Reading mutations in a minibinder against a viral phosphatase domain

The binder covers a charged surface, built from loops and neighbouring helices, on the catalytic domain of a dual specificity phosphatase from unclassified Zobellviridae. Every structure here is computed, and every judgement about binding comes from a prediction of the interface, with nothing measured.

Target sequence: MEHVTDLIYVGCEADIEEFQELHPDGMILHACKEPFHRQALGYTGRGAPKDHPEYLTARRGDALILNLIDGNDPKWIPAECFIKADAFIQEAMDNERHILIHCNQGMSRAPSILFYHLIKCDVDIFAGCDTFEDAREYFEENYYPAYDPANGVLGFVEGTFNANL

Starting binder, 74 residues: MTNEEKEELVFELMEAFDDEVAEFIEQMREEYVAARKEQSGGKLSESILEEEFWNLYEILFMQLYEAVYAKIMA

The binder's second helix supplies most of the starting interface, lying against the target's Glu34, Arg46, Ile69 and Trp76, while its first helix adds Phe11 and Asp18. Each mutant is made from, and compared with, the current lead, which is initially the starting design. All mutations are in the binder.

1. Are D18E, F61L and E66D together harmful or helpful? Very harmful, the prediction says. In the lead, Asp18 forms a salt bridge with the target's Arg46, Phe61 rests against that arginine, and Glu66 pairs with the target's Lys50. The mutations preserve charge or hydrophobicity but alter reach and shape. The mutant cannot be placed reliably, so the cause stays open.

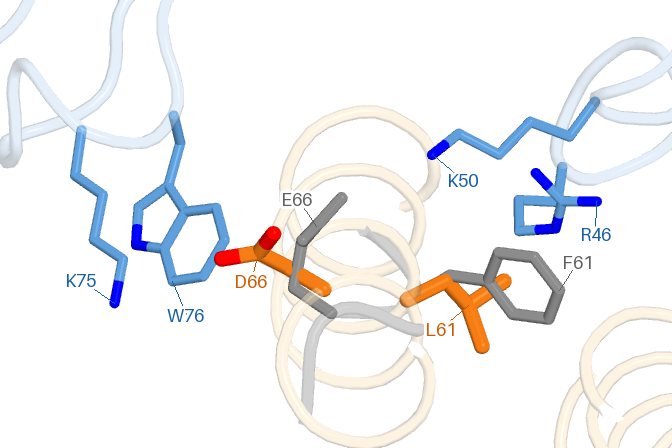
E66D and F61L, overlaid on the earlier pose near the target's Arg46, Lys50 and Trp76, with old side chains gray, new ones orange and target residues blue. Each close-up shows one of several predicted models, with close polar atoms joined by dashes; a bond that most other predictions lack is treated as absent in the text.

2. What's the verdict on E51D, I59N and Q63E? Favourable: predicted binding improves. Binder Glu51 sits near the like-charged target Glu34, whereas the shorter Asp51 forms a salt bridge with the target's Arg109. Asn59 trades isoleucine's contact with target Ile69 for hydrogen bonds to the backbone of Asp70 and Asn72, a natural job for an amide. Glu63 stays against target Trp76. The pose also shifts, bringing binder Ser47 to target Glu13 and taking binder Phe11 out of contact. Credit is shared, and all three mutations enter the current lead.

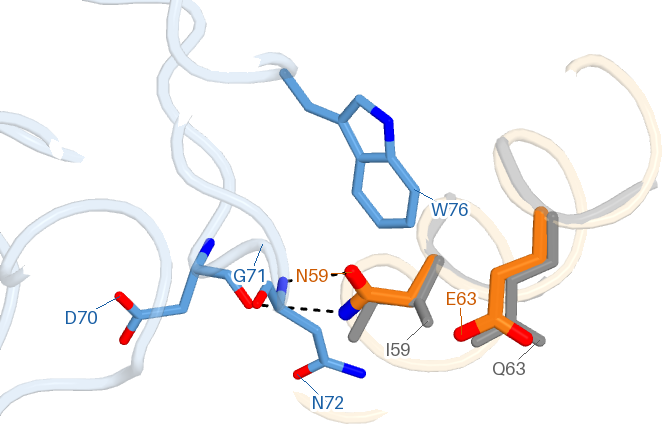
I59N and Q63E beside the target's Asp70, Gly71, Asn72 and Trp76, with the old binder overlaid on the new pose.

3. Is there any binding benefit from Y57E, N59H and E66D? None; the set is a large predicted liability. Glu57 replaces tyrosine's packing against target Arg46 with a salt bridge, but binder Glu58 loses its own bridge there. His59 only grazes target Asn72, giving up the backbone hydrogen bonds, and Asp66 loses hold of target Lys75 and Trp76. The new charge pair apparently cannot cover these losses.

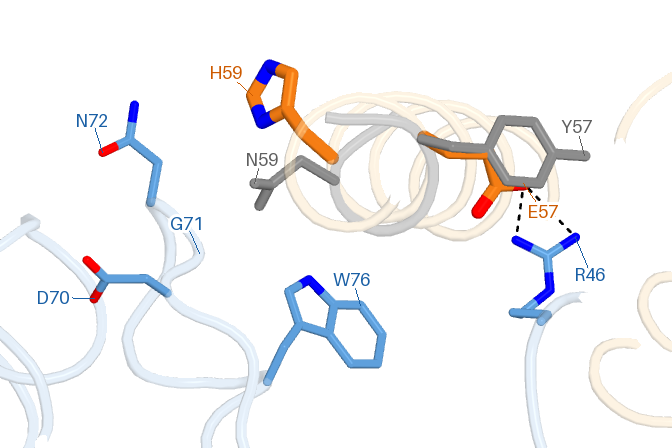
N59H and Y57E with the target's Arg46, Asp70, Asn72 and Trp76.

4. What consequence would you predict from W54Y and E58S? Probably much weaker engagement. The lead's Trp54 spreads across the target's Glu34, Arg38, Gly45 and Arg46, and its Glu58 pairs with Arg46. Tyrosine offers a smaller ring and serine no charge, which may undermine this patch, though no dependable pose emerges to show it.

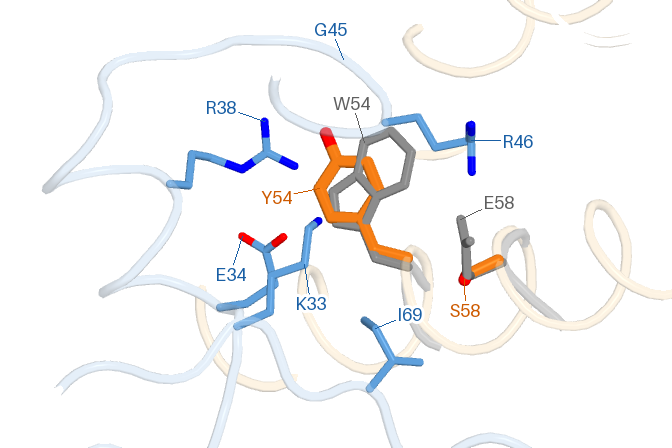
W54Y and E58S, overlaid on the earlier pose, with the target's Glu34, Arg38, Arg46 and Ile69.

5. Plainly put, do S47G, M62Q and E66Q help or harm binding? They harm it greatly, as modelled. Glycine lacks the hydroxyl with which Ser47 bonds to target Glu13. Gln62 still touches target Trp76, as methionine does, but neutral Gln66 makes only a hydrogen bond to target Lys75 where glutamate makes a salt bridge. Binder Asn59 also loses its bond to target Asp70.

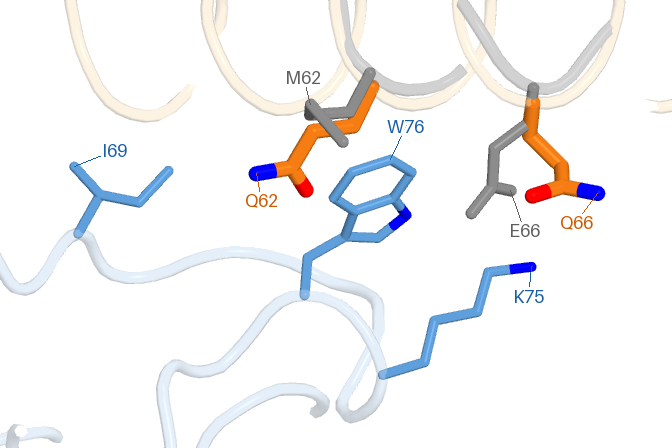
E66Q and M62Q near the target's Ile69, Lys75 and Trp76.

6. Do N55H, M62V and E66R strengthen binding to the target? No, predicted binding gets far weaker, and the pose is uncertain. The lead's Asn55 bonds to the backbone of target Asp70, where a histidine ring may fit poorly. Valine shortens the side chain facing target Trp76, and Arg66 puts a positive charge where glutamate pairs with target Lys75. Any of these could contribute.

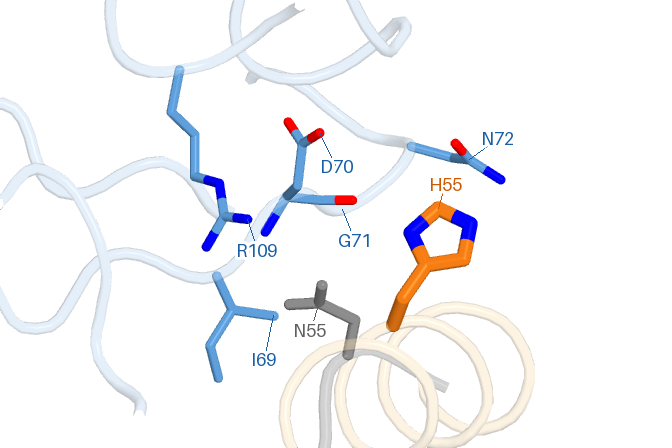
N55H among the target's Ile69, Asp70, Asn72 and Arg109.

7. Are E15P, I48L and E58S harmful or helpful? Very harmful, apparently, with no trustworthy complex predicted. Binder Glu15 has no lasting target contact, but proline there could disrupt the first helix. Leucine reshapes the side chain that meets target Gln105, and Ser58 lacks the charge to pair with target Arg46.

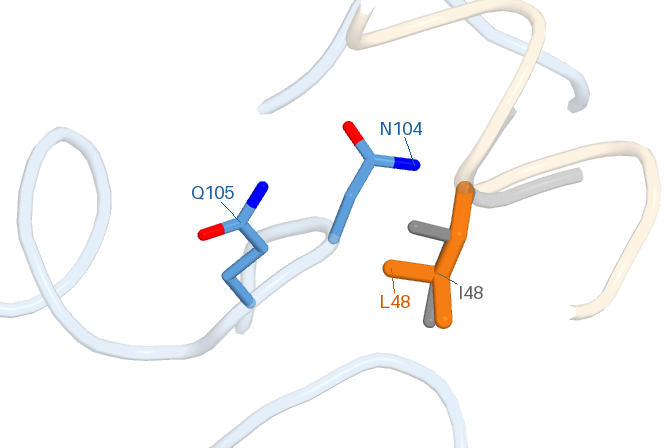
I48L beside the target's Asn104 and Gln105.

8. What's the verdict on I48V, E50I and E58L? Unfavourable, with much weaker predicted binding. Val48 keeps the contact with target Gln105, and Ile50 removes a negative charge near target Glu34 while scarcely reaching it. Leu58 lies against the target's Lys33, Arg46 and Ile69 but cannot form glutamate's salt bridge. Hydrophobic contact seems a poor substitute for that charge, although E58L is not tested alone.

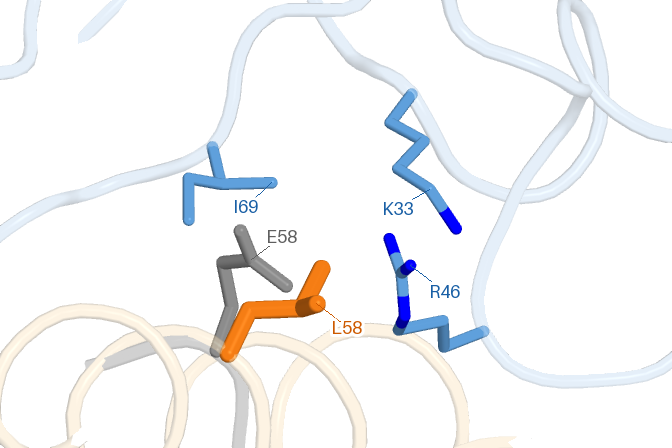
E58L with the target's Lys33, Arg46 and Ile69.

9. Is there any binding benefit from S47A and E50F? None; they are a predicted liability. Phe50 replaces an acid near target Glu34 with a ring that contacts Glu34 and Arg38, which looks attractive. Ala47, however, loses serine's hydrogen bond to target Glu13 and its contact with Pro35. Those losses may outweigh the added packing.

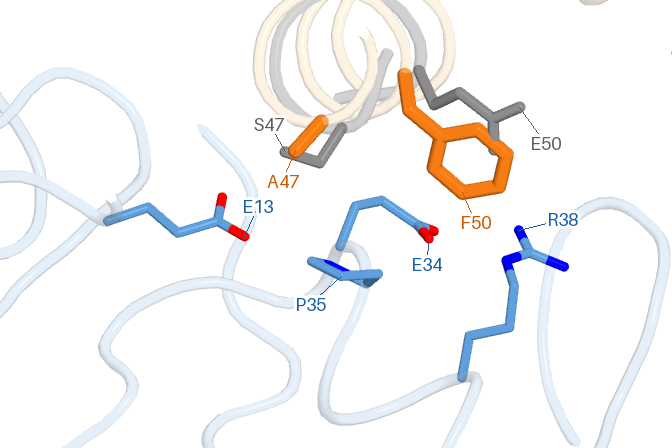
S47A and E50F near the target's Glu13, Glu34, Pro35 and Arg38.

10. How would you expect D18P, N59L and M62I to affect engagement? It is probably much weaker, and the model settles on no reliable pose. Pro18 removes an acidic partner of target Arg46 and may bend the first helix. Leucine cannot make Asn59's side-chain hydrogen bonds to the target backbone, and isoleucine puts a branched side chain where Met62 meets target Trp76.

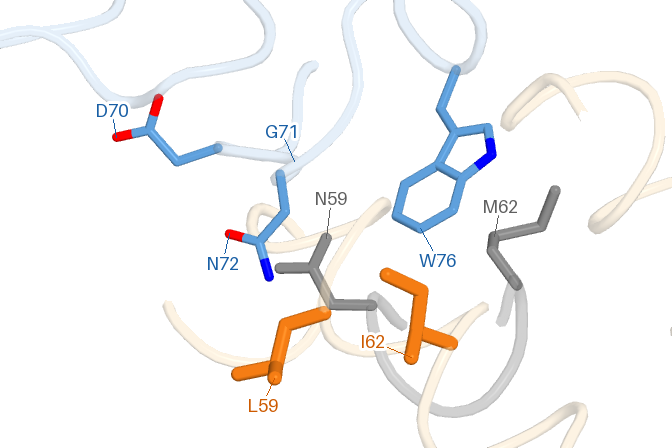
N59L and M62I, overlaid on the earlier pose, with the target's Asp70, Gly71, Asn72 and Trp76.

11. In plain terms, do W54I and N55Q help or harm? They do great harm in the prediction, leaving the binder's placement unclear. Isoleucine lacks the broad face that Trp54 presents to the target's Glu34, Arg38 and Arg46. Glutamine retains Asn55's amide, but its extra length may spoil the bond to the backbone of target Asp70.

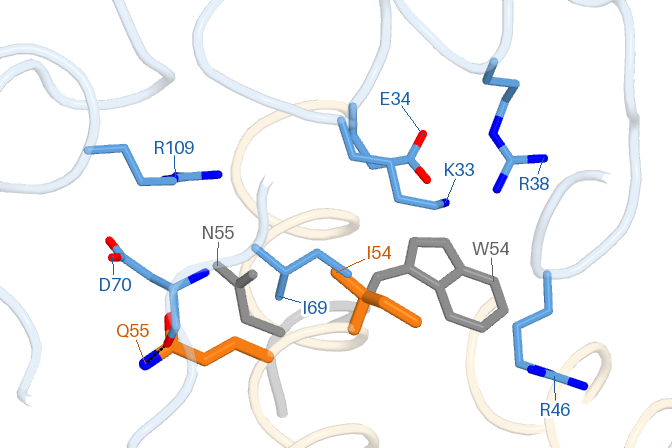
W54I and N55Q with the target's Glu34, Arg38, Arg46 and Asp70.

12. Do I48L and E66D strengthen binding? No, predicted binding stays about the same. Leu48 still meets target Gln105, and Asp66 preserves the salt bridge to target Lys75 and the hydrogen bond to Trp76. Binder Asn59 loses some contact while Glu26 and Tyr65 gain some. This tolerance suggests that neither mutation alone explains the earlier losses involving it. The current lead stays.

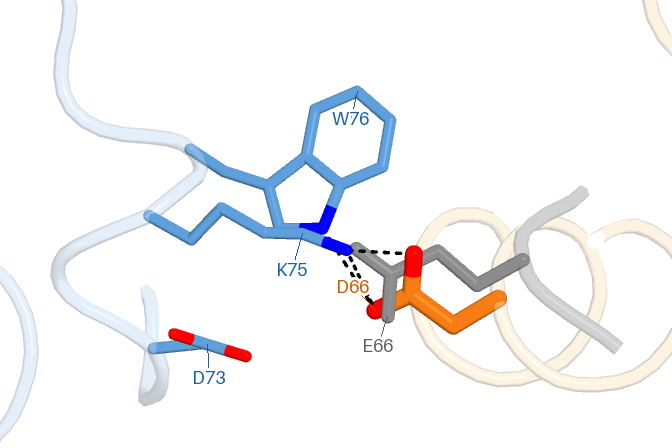
E66D beside the target's Asp73, Lys75 and Trp76.

13. Are D18V, W54K and E58Q harmful or helpful? Severely harmful, by the model's account. In the lead, all three positions contact target Arg46. The mutant strips away both of its acidic partners and swaps the tryptophan for a positive lysine. Repulsion is plausible, but the pose is too uncertain to confirm it.

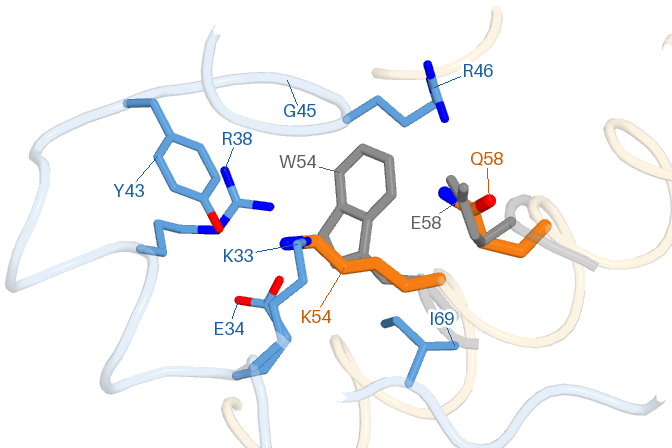
E58Q and W54K, overlaid on the earlier pose, with the target's Glu34, Arg38, Arg46 and Ile69.

14. What's the verdict on W54F and M62V? Unfavourable: computed binding is much weaker. Phe54 keeps the target's Glu34 and Arg38 but no longer reaches Gly45 or Arg46, suggesting that tryptophan's size matters. Val62 still touches target Trp76, yet nearby binder Asn59 loses both that tryptophan and its bond to target Asp70.

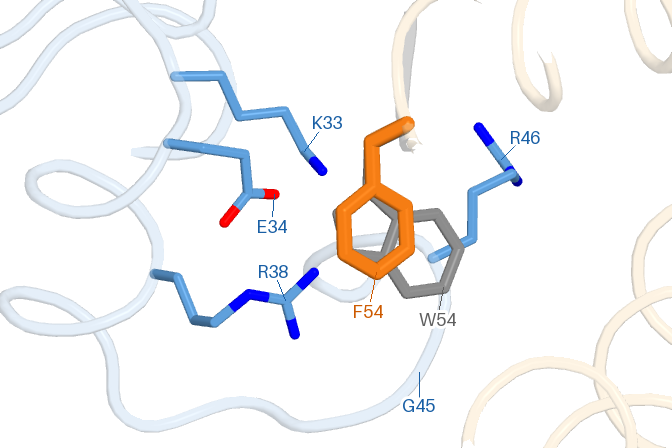
W54F with the target's Glu34, Arg38, Gly45 and Arg46.

15. Is there any binding benefit from F11E and S40T? Yes, a predicted benefit. Binder Phe11 has no stable contact in the current lead, whereas Glu11 forms a salt bridge with the target's Lys50. Binder Glu26 also gains contact with target Gly45. Position 40 stays off the interface, so the new charge pair is the likelier cause, though it is not isolated. Both mutations are carried forward.

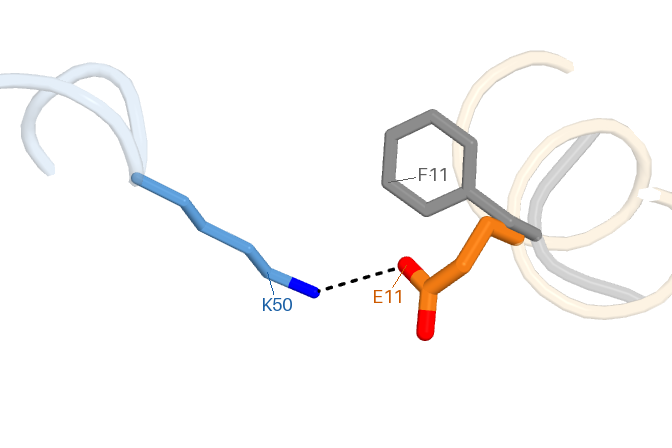
F11E beside the target's Lys50.

16. What do you predict E11P and M62L will do to engagement? They probably weaken it greatly. Pro11 forfeits the bridge to target Lys50 and may distort the first helix, where Glu26 loses its hold on target Gly45. Leu62 maintains methionine's contact with target Trp76. Binder Trp54 gains a hydrogen bond to target Glu34, apparently too little to compensate.

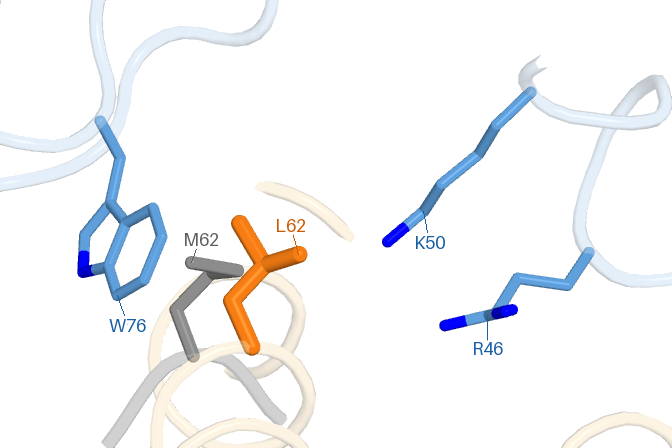
M62L with the target's Arg46, Lys50 and Trp76.

17. Simply put, do S47K and F61E help or harm binding? They are predicted to harm it badly. On charge alone, Lys47 might suit target Glu13 and Glu61 might suit target Arg46, but no credible pose results. Perhaps lysine is too long for serine's place beside target Pro35, or the arginine is better served by phenylalanine's flat ring.

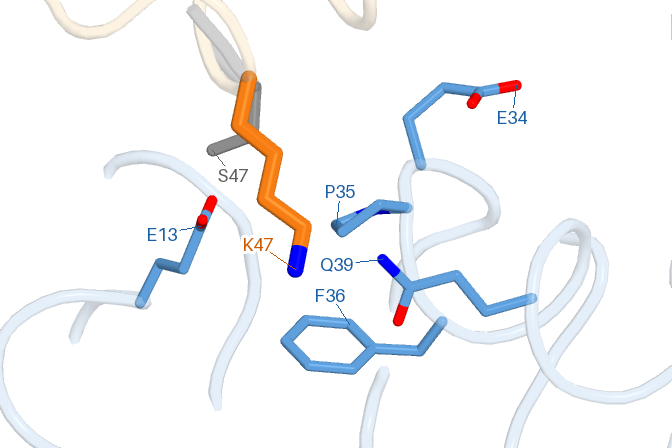
S47K, overlaid on the earlier pose, among the target's Glu13, Glu34, Pro35 and Phe36.

18. Do I25V, I48L and E58N strengthen binding? No, modelled binding gets weaker. Position 25 makes no lasting contact either way, and Leu48 keeps target Gln105 but loses Asn104. Asn58 hydrogen-bonds to target Arg46 in place of glutamate's salt bridge. With I48L tolerated earlier, the missing charge is the main suspect.

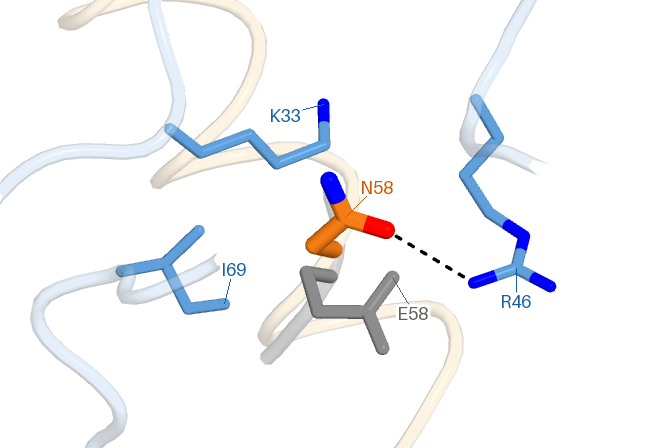
E58N near the target's Lys33, Arg46 and Ile69.

19. Are S45D and F61M harmful or helpful? Harmful, according to the prediction. Ser45, in the binder's loop, brushes target Glu13; Asp45 does not, possibly because like charges repel. Met61 still contacts target Arg46, though without an aromatic face. Binder Ser47 and Asp51 lose contact with target Pro35 and Glu34, respectively. The contacts do not single out a cause.

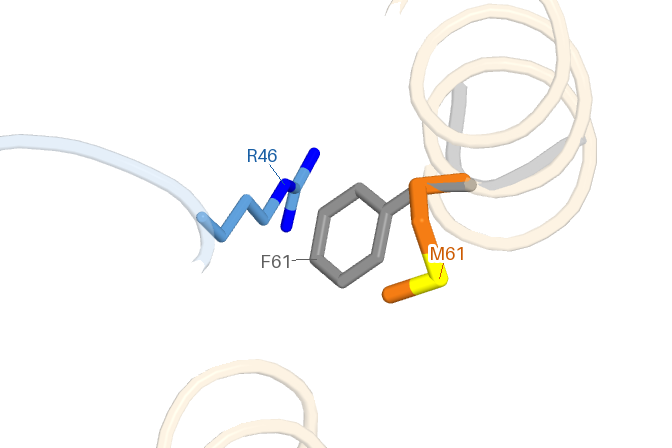
F61M beside the target's Arg46.

The best design overall is mutant 15, which carries F11E, S40T, E51D, I59N and Q63E and is predicted to bind far better than the start, with a confidently modelled interface.

Final sequence: MTNEEKEELVEELMEAFDDEVAEFIEQMREEYVAARKEQTGGKLSESILEDEFWNLYENLFMELYEAVYAKIMA

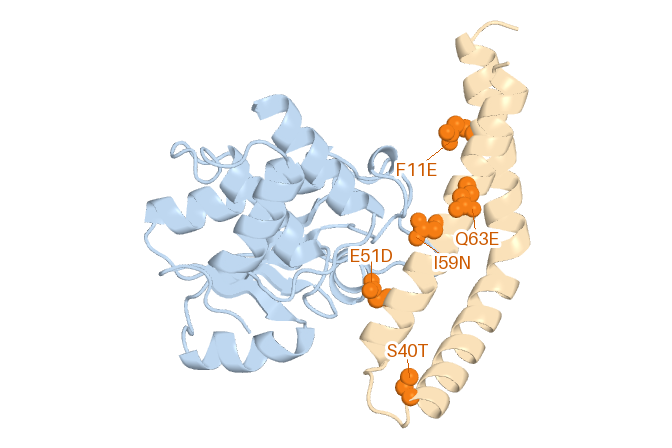
The whole final complex, with the target pale blue, the binder pale orange and side chains that differ from the start as orange spheres.

What does this target want from a binder? Because mutations always come in groups, each preference is an inference. The predictions favor surrounding the target's Arg46 with acids, binder Asp18 and Glu58, and aromatic rings, binder Trp54, Tyr57 and Phe61. Every mutant that replaces Trp54 or Glu58 fares worse. They also favor acids facing the target's other positive residues: Glu11 for Lys50, Asp51 for Arg109, and glutamate or aspartate at 66 for Lys75.

Along the target's Asp70 to Asn72 loop, the models favor short amides, binder Asn55 and Asn59, that bond to the backbone. Binder Met62 and Glu63 lie against target Trp76, Ser47 offers a small hydroxyl to target Glu13, and isoleucine or leucine at 48 meets target Gln105. The predictions argue against putting proline in the first helix, shrinking Trp54, enlarging those asparagines, neutralising the paired acids, or trading the aromatic rings around Arg46 for extra charge.